Nanobody substitutions against a transposase DDE domain protein

The target was a transposase IS204/IS1001/IS1096/IS1165 DDE domain-containing protein from Gammaproteobacteria.

Target sequence, possibly a single domain: MNGTMTSDQAIACLNLALERNKQLFSDAYHLSHAALDLLDQPNMDAEKFTQYQRKRRQADLKYLEAIEHLRLIMAEYPVHLFSAQNSIHEPQGCRIDRSGKHA

Starting nanobody, numbered sequentially along the chain: QWQLVESGGGLVQAGGSLRLSCTASGFLSSAKFMGWYRQTAGNEREWVALIKRSGGTVYADSVKGRFTISRDNAKNTVYLQMNSLKPEDTAVYYCTAEMPAGSSNFMIEYWGQGTPVTVSS

This is the structural model for those sequences.
Amino acid sequence: MNGTMTSDQAIACLNLALERNKQLFSDAYHLSHAALDLLDQPNMDAEKFTQYQRKRRQADLKYLEAIEHLRLIMAEYPVHLFSAQNSIHEPQGCRIDRSGKHA
Amino acid sequence: QWQLVESGGGLVQAGGSLRLSCTASGFLSSAKFMGWYRQTAGNEREWVALIKRSGGTVYADSVKGRFTISRDNAKNTVYLQMNSLKPEDTAVYYCTAEMPAGSSNFMIEYWGQGTPVTVSS
């Protein structure tokens, strides 16, 4: 009985997943900007370039996380729901939760 | 799709010099920086030098004072002048470019196929 979602519940779950996805991309962009700031420092040296490489890997990993999360969202929800995104009741038991993990 | 093609590798005696070239299929000014790595058999790739879009250069300690990275934007080519070569410099040398990914702030790293350099004692 409780495994069936209404259209309004599905839209609300999609909205929550998309908000988490936006945060994942934002985190990745912040890391990417931080890496680029290391390159713009004066008196760049080998140690600073190593710091850049480390931060760049962090940015890349977060970006891949954001992309995989979006792929799961796109696979789980029908395409027509993406044009109907409106604020409704906050549902429980969404298939892709706010943390970006498949439930 | 950006492509990088290295050339200028070969066999040289210790103390000699080589100039490596890396020609890009697109404009060099599109890259945030370009650089050189090298790899010996059984080891991870080692960073050698970079040149930023601004023209600033950075070198690994092992090559500082012996190697010079430069570029010619009109020829879409980056160079690595290698002087006072040692047997320890024997490796496959790779050109790289760090490119913005479209309109985003993310970067794509492009690599050439490599050019082998052998320094005999």

All structures and effects on binding described here were predicted by computation, not measured.

Step 1 made p.Glu98Asp + p.Met107Glu in the binder's CDR3. Glu98 had a hydrogen bond to target Tyr52 and a salt bridge with target Arg56, while Met107 lay against target Leu36 and Arg56. The variant ranked lower than the start and could not be placed reliably. A shorter acid may have reached poorly, or a charge may have been unwelcome beside target Leu36.

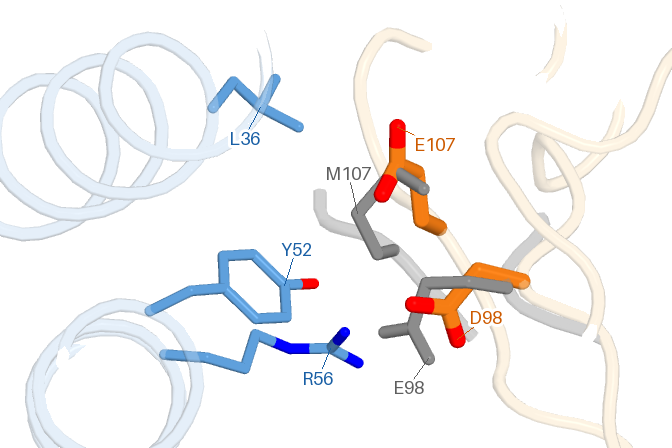
p.Glu98Asp + p.Met107Glu overlaid on the earlier pose, with old side chains gray, new ones orange, and target Leu36, Tyr52 and Arg56 blue. In every panel, a dashed line is a polar contact in that particular model; some don't hold up in repeat predictions, and the text doesn't count them.

Step 2 tried p.Phe33Gln + p.Glu98Arg + p.Asn105Ser + p.Phe106Met on the starting design. Besides Glu98's bonds, this involved Phe33's packing on target Leu39, Phe49 and Tyr52, Asn105's hydrogen bonds to target Ser32 and His33, and Phe106's contacts around target Tyr63. By the model, binding became less likely, and no dependable pose emerged. Repulsion between the new arginine and target Arg56 was one of several possible causes.

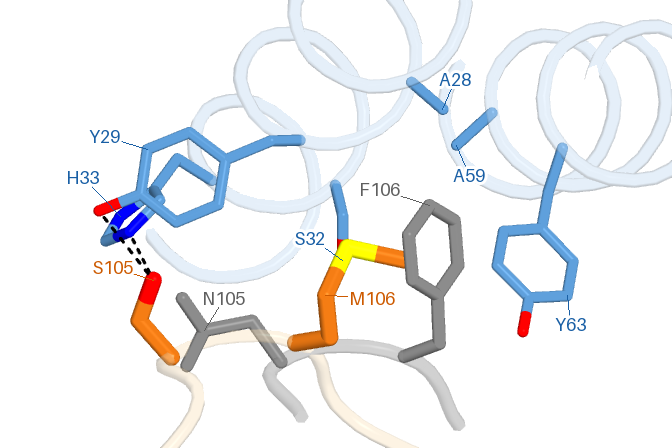
p.Asn105Ser + p.Phe106Met near target Ala28, Ser32, His33 and Tyr63.

Step 3 was p.Leu50Trp, at a CDR2 leucine that rested on target Phe49. It was expected to reduce affinity, so the starting design stayed. The binding geometry became uncertain, perhaps because the bulky indole did not fit where leucine had.

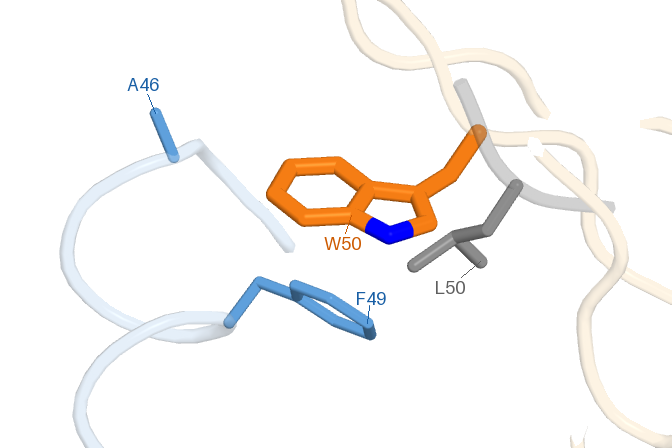
p.Leu50Trp beside target Ala46 and Phe49.

Step 4 introduced p.Phe33Leu in CDR1, where the ring had touched target Leu39, Phe49 and Tyr52. It ranked higher and became the best design so far. Leu33 kept the first two contacts, while binder Lys52 added packing on target Leu39 and a hydrogen bond to the target Gln41 backbone, and binder Asn105 reached target Leu36. The smaller hydrophobe probably let the surrounding loops settle closer.

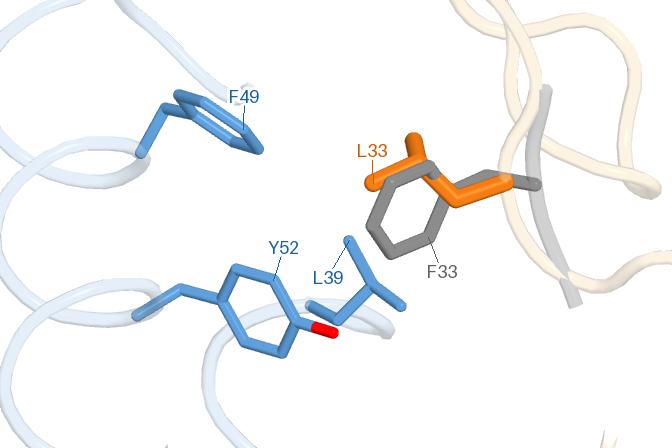
p.Phe33Leu among target Leu39, Phe49 and Tyr52.

Step 5 paired p.Val58Thr + p.Glu98Asp. Val58 in CDR2 lay against target Asp45, and Glu98 still held target Tyr52 and Arg56. The model made this variant far less likely to bind, and it was dropped. It had no reliable pose. Aspartate at 98 had now appeared in two setbacks, hinting that reach mattered, although the added polarity at 58 could also have contributed.

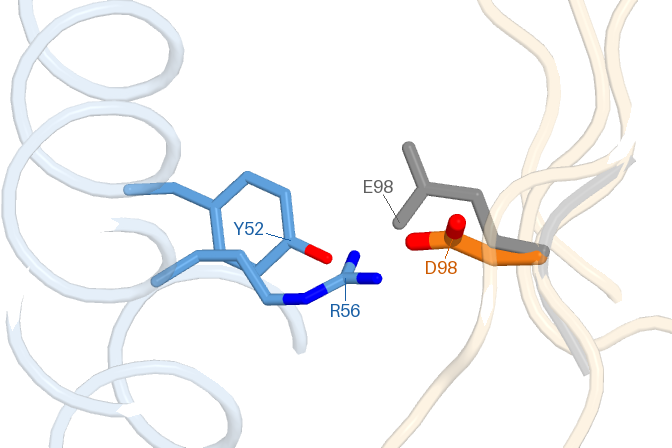
p.Glu98Asp superimposed on the earlier pose, with target Tyr52 and Arg56.

Step 6 combined p.Lys52Met + p.Val58His + p.Asn105Ser + p.Phe106Leu. Lys52 had hydrogen bonded to the target backbone at Leu39 and Gln41, Val58 had touched target Asp45, and the CDR3 pair had covered a patch including target Ser32, His33 and Tyr63. The set ranked far lower and was discarded. Without a trustworthy complex, no single cause stood out, though polar contacts in two loops were plausibly disturbed at once.

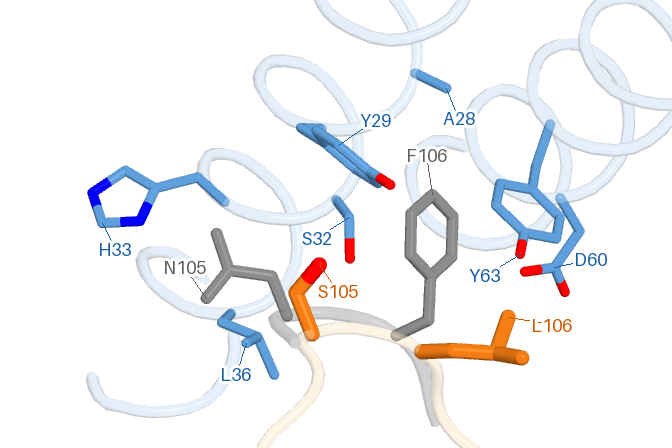
p.Asn105Ser + p.Phe106Leu overlaid on the earlier pose, near target Tyr29, Ser32, His33 and Tyr63.

Step 7 made p.Lys52Gly alone, at the lysine that packed on target Leu39 and bonded to the nearby target backbone. This was expected to reduce affinity greatly and was not kept. The model found no convincing placement. Glycine offers no side chain to pack with, and it may also have loosened CDR2.

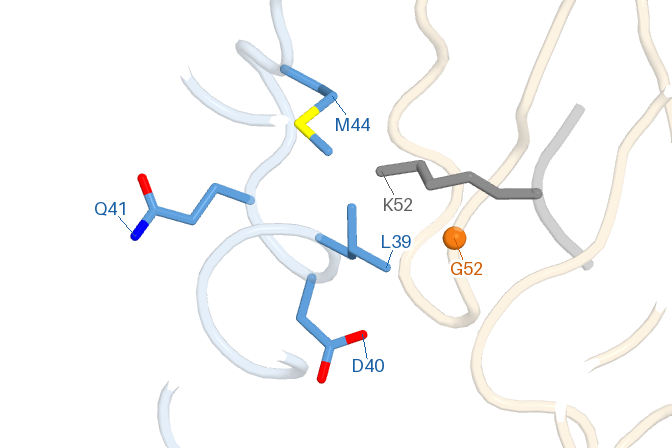
p.Lys52Gly beside target Leu39, Asp40, Gln41 and Met44.

Step 8 was p.Asn105Leu. The asparagine had touched target Ser32, His33 and Leu36, with a hydrogen bond to His33. The variant was more likely to bind, by the model, and was carried forward. Leu105 packed on target Ala28, Tyr29 and Tyr63, and its backbone bonded to target Ser32 and Arg56. Binder Phe106 gave up target Ala28 and Tyr29, and binder Glu98 lost its salt bridge. The loop apparently shifted to seat leucine on a largely nonpolar patch, which may have outweighed those losses.

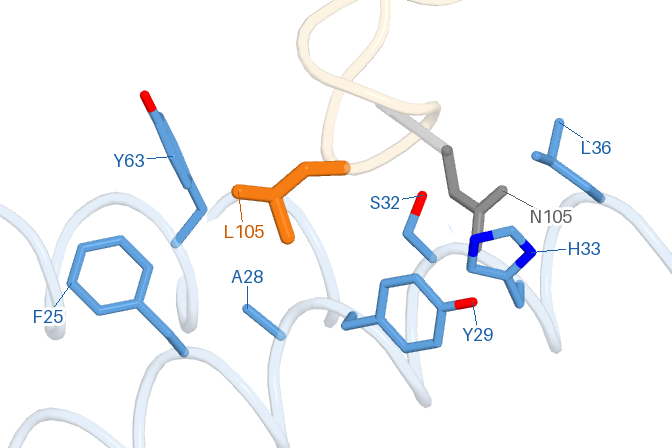
p.Asn105Leu with target Ala28, Tyr29, Ser32, His33 and Tyr63.

Step 9 tried p.Ile108Thr, at a CDR3 residue with no consistent target contact. It ranked lower, so isoleucine stayed. Thr108 made no consistent contact either, but binder Lys32 lost its packing on target Leu39 and its salt bridge with target Asp40, and binder Ser104 lost a backbone hydrogen bond to target Ser32. Isoleucine may have been supporting the loops from within.

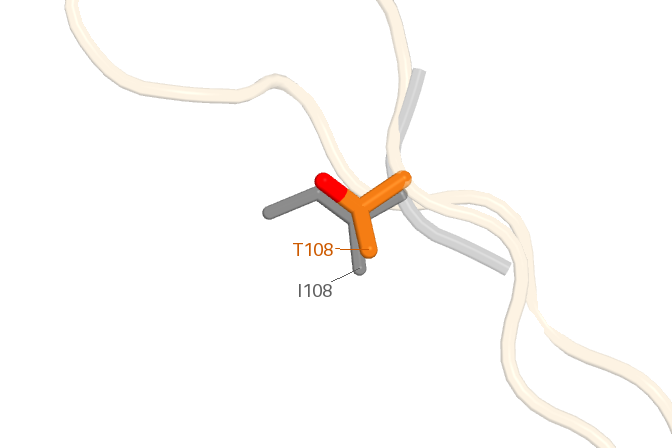
p.Ile108Thr, with no target residue near enough to draw.

Step 10 brought p.Lys52Thr + p.Ser54Asn + p.Ala101Asn + p.Phe106Val. Lys52 had held target Leu39 and Gln41, Phe106 had touched target Tyr63, and the other two had no lasting contacts. Together they were expected to enhance affinity, and all four were kept. Thr52 packed on target Met44, Asn54 hydrogen bonded to the target Asp40 backbone, Val106 retained target Tyr63, and Asn101 remained unengaged. Unlike glycine, threonine still offered packing at 52, and Asn54 may have replaced the lysine's backbone grip, but no substitution could be credited alone.

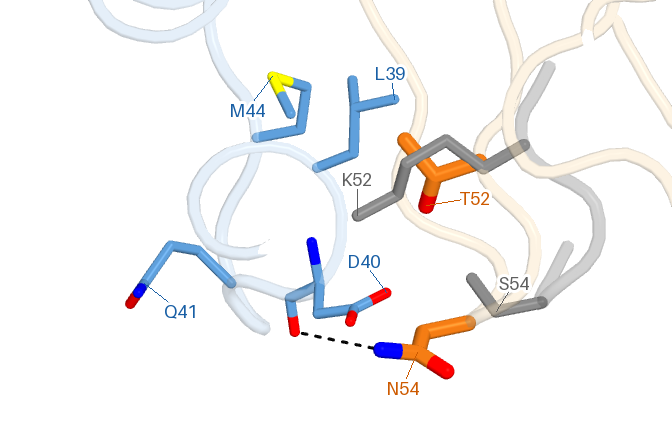
p.Lys52Thr + p.Ser54Asn near target Leu39, Asp40, Gln41 and Met44.

Step 11 made p.Glu109Asp in CDR3, where the glutamate had no steady partner on the target. By the model it was less likely to bind, and it was set aside. Yet Asp109 and binder Glu98 both gained salt bridges with target Arg56, whose backbone partner on the binder switched from Leu105 to Met107. These contacts did not explain the decline.

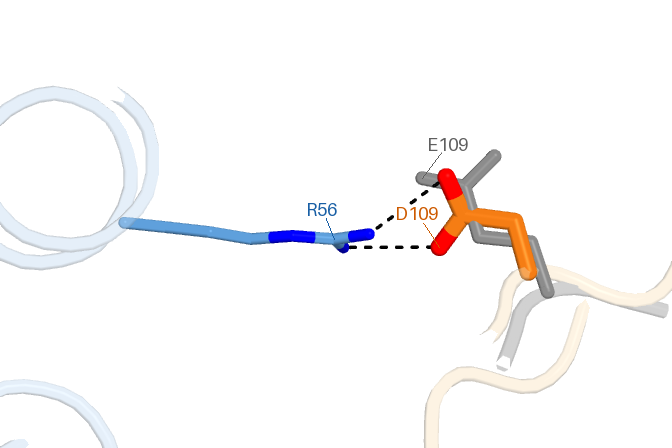
p.Glu109Asp next to target Arg56.

Step 12 tested p.Thr52Val + p.Leu105Ile. Thr52 had rested on target Met44, and Leu105 on target Ala28, Tyr29 and Tyr63. The pair ranked about level with the best design so far and was not adopted. Val52 only grazed target Leu39 and Met44, while Ile105 covered the same patch as leucine, suggesting that either branched hydrophobe could serve there.

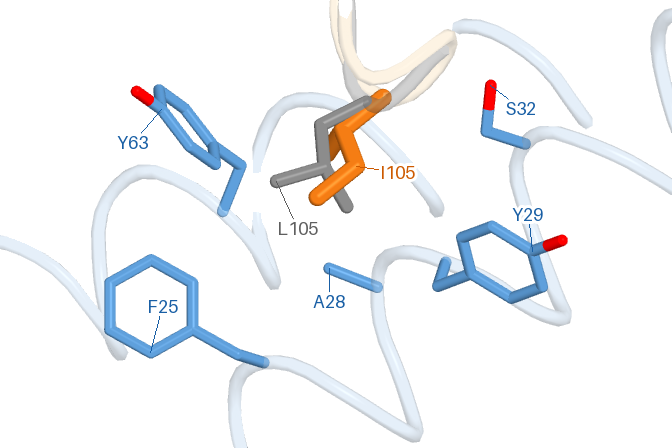
p.Leu105Ile among target Phe25, Ala28, Tyr29, Ser32 and Tyr63.

Step 13 combined p.Leu33Arg + p.Glu98Asp + p.Ser104Tyr + p.Met107Val. Leu33 had packed on target Leu39 and Phe49, Glu98 had brushed target Tyr52, the Ser104 backbone had bonded to target Ser32, and Met107 had lain on target Leu36 and Arg56. The combination was expected to reduce affinity sharply and was rejected. No credible pose resulted. Placing arginine's charge against a hydrophobic patch was a plausible cause, though not an isolated one.

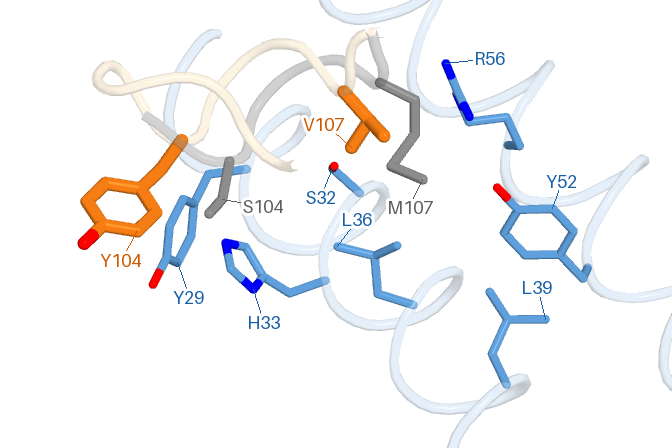
p.Ser104Tyr + p.Met107Val near target Ser32, Leu36, Tyr52 and Arg56.

Step 14 was p.Lys32Val + p.Ser103Asp. Lys32 in CDR1 had touched target Leu36 and formed a salt bridge with target Asp40, while Ser103 skimmed target Tyr29. Predicted affinity was essentially unchanged, and neither was kept. Val32 packed on target Leu36 and Leu39, and Asp103 made only glancing contact. Binder Arg53 took up a salt bridge with target Asp40, possibly compensating for the missing lysine.

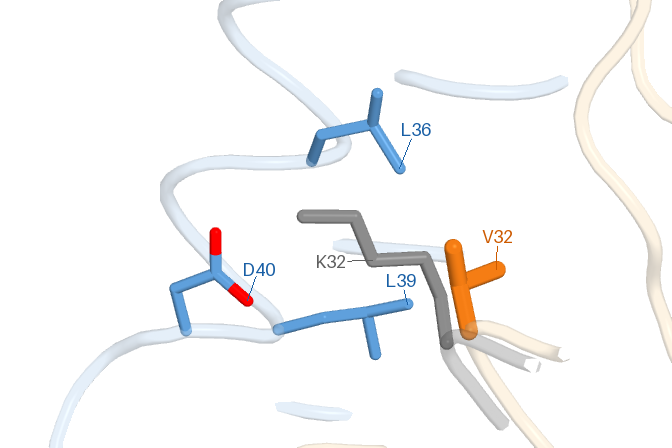
p.Lys32Val beside target Leu36, Leu39 and Asp40.

Step 15 tried p.Leu50Val, again at the residue facing target Phe49. The model found it about equally likely to bind, and leucine remained. Valine still packed on that ring. Taken with the tryptophan result, this suggested that the site tolerated a smaller aliphatic side chain more readily than a much larger aromatic one.

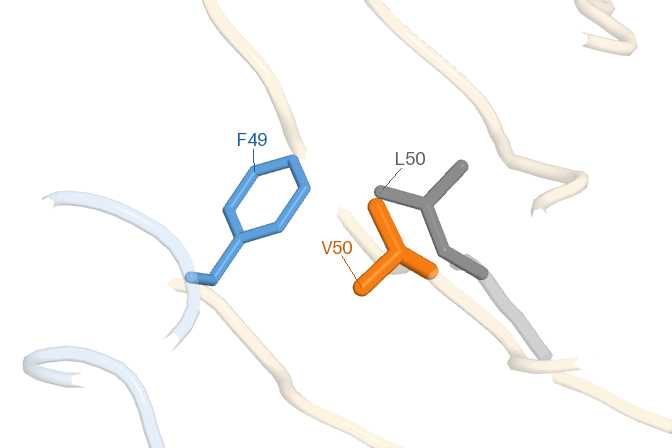
p.Leu50Val facing target Phe49.

Step 16 introduced p.Ser103Arg + p.Ser104Thr. Ser103 had only skimmed target Tyr29, and Ser104 had its backbone bond to target Ser32. The pair ranked higher and became the best design so far. Arg103 stayed at the fringe, but Thr104 packed on target Tyr63. Binder Leu105 moved from target Ala28 and Tyr63 to His33 and Leu36, and binder Glu98 regained its salt bridge with target Arg56. The gain probably reflected a repacked CDR3, to which either substitution could have contributed.

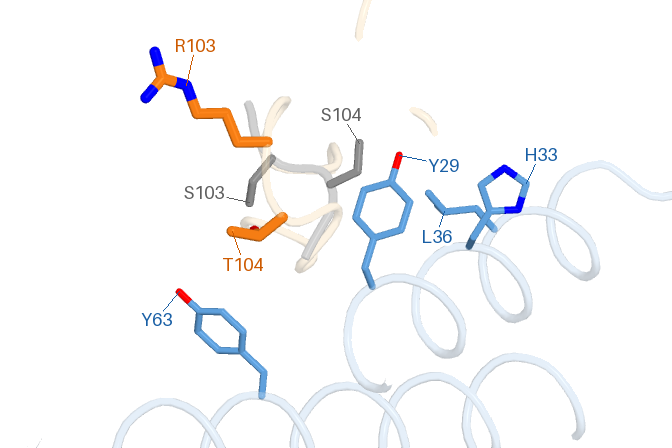
p.Ser103Arg + p.Ser104Thr with target Tyr29, His33, Leu36 and Tyr63.

Step 17 made p.Leu28Thr + p.Met34Leu, at two CDR1 positions without regular target contact. They were expected to enhance affinity and were carried forward. Neither new residue engaged the target, although binder Val58 gained packing on target Phe49. An indirect effect on loop shape was possible, but the contacts gave little explanation.

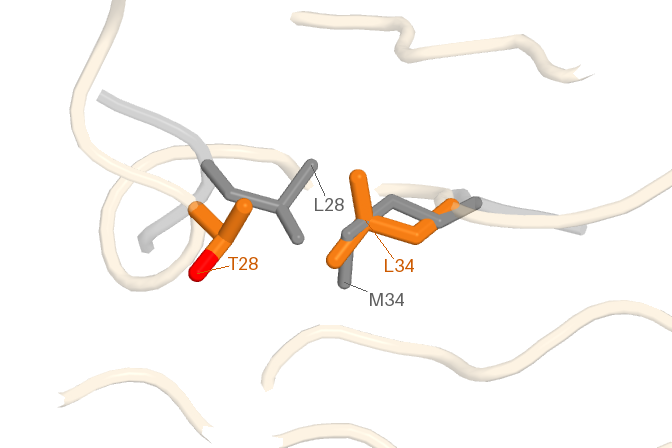
p.Leu28Thr + p.Met34Leu, with no target residue close enough to show.

Step 18 was p.Arg53Lys in CDR2, where arginine had no persistent target contact in the best design so far. The ranking hardly moved, and arginine was retained. Lysine found no steady partner either, so swapping one positive side chain for another probably mattered little.

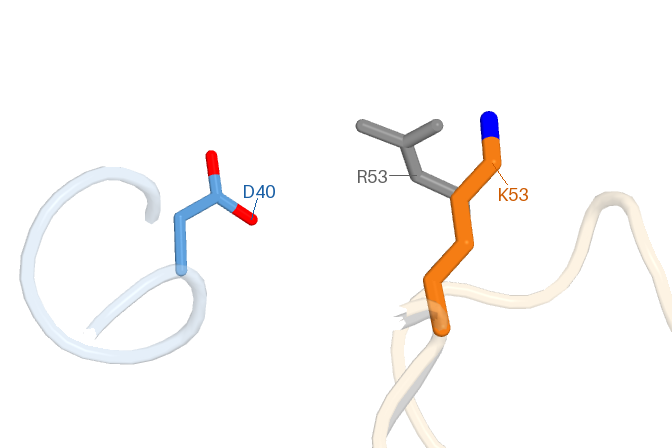
p.Arg53Lys near target Asp40.

The best design overall came from step 17 and ranked far higher than the start, with a confidently predicted interface. It carried p.Leu28Thr + p.Phe33Leu + p.Met34Leu + p.Lys52Thr + p.Ser54Asn + p.Ala101Asn + p.Ser103Arg + p.Ser104Thr + p.Asn105Leu + p.Phe106Val.

Final sequence: QWQLVESGGGLVQAGGSLRLSCTASGFTSSAKLLGWYRQTAGNEREWVALITRNGGTVYADSVKGRFTISRDNAKNTVYLQMNSLKPEDTAVYYCTAEMPNGRTLVMIEYWGQGTPVTVSS

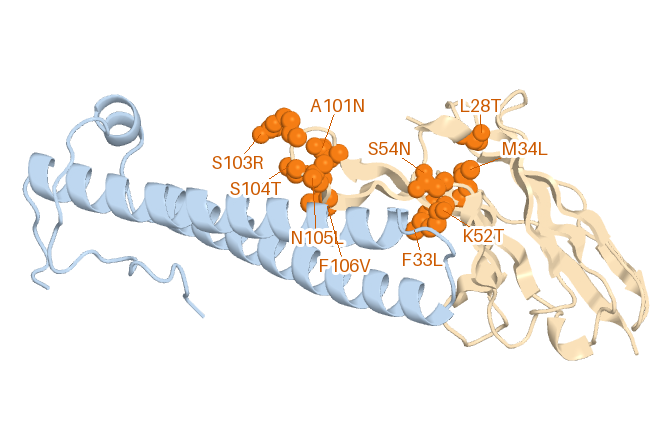
The whole final complex, with the target pale blue, the binder pale orange, and side chains that differ from the start as orange spheres.

Against this mostly helical site, the predictions favored medium-sized hydrophobic side chains in two areas. Around target Leu39, Met44 and Phe49, that meant binder Leu33, leucine or valine at 50, and Val58, alongside Thr52 and framework Trp47. Across target Tyr29, His33, Leu36 and Tyr63, it meant a branched hydrophobe at binder 105, supported by Pro100, Thr104, Val106 and Met107. Polar partners completed the preferred interface: binder Glu98 and Glu109 for target Arg56, and binder Lys32 and Asn54 for the charge and backbone of target Asp40.

On the binder, the predictions disfavored tryptophan at 50, glycine at 52, threonine at 108 and aspartate at 109, each tested alone. Replacing Glu98 or Met107, or making position 33 polar or charged, also looked unfavorable, though that evidence came only from combined substitutions.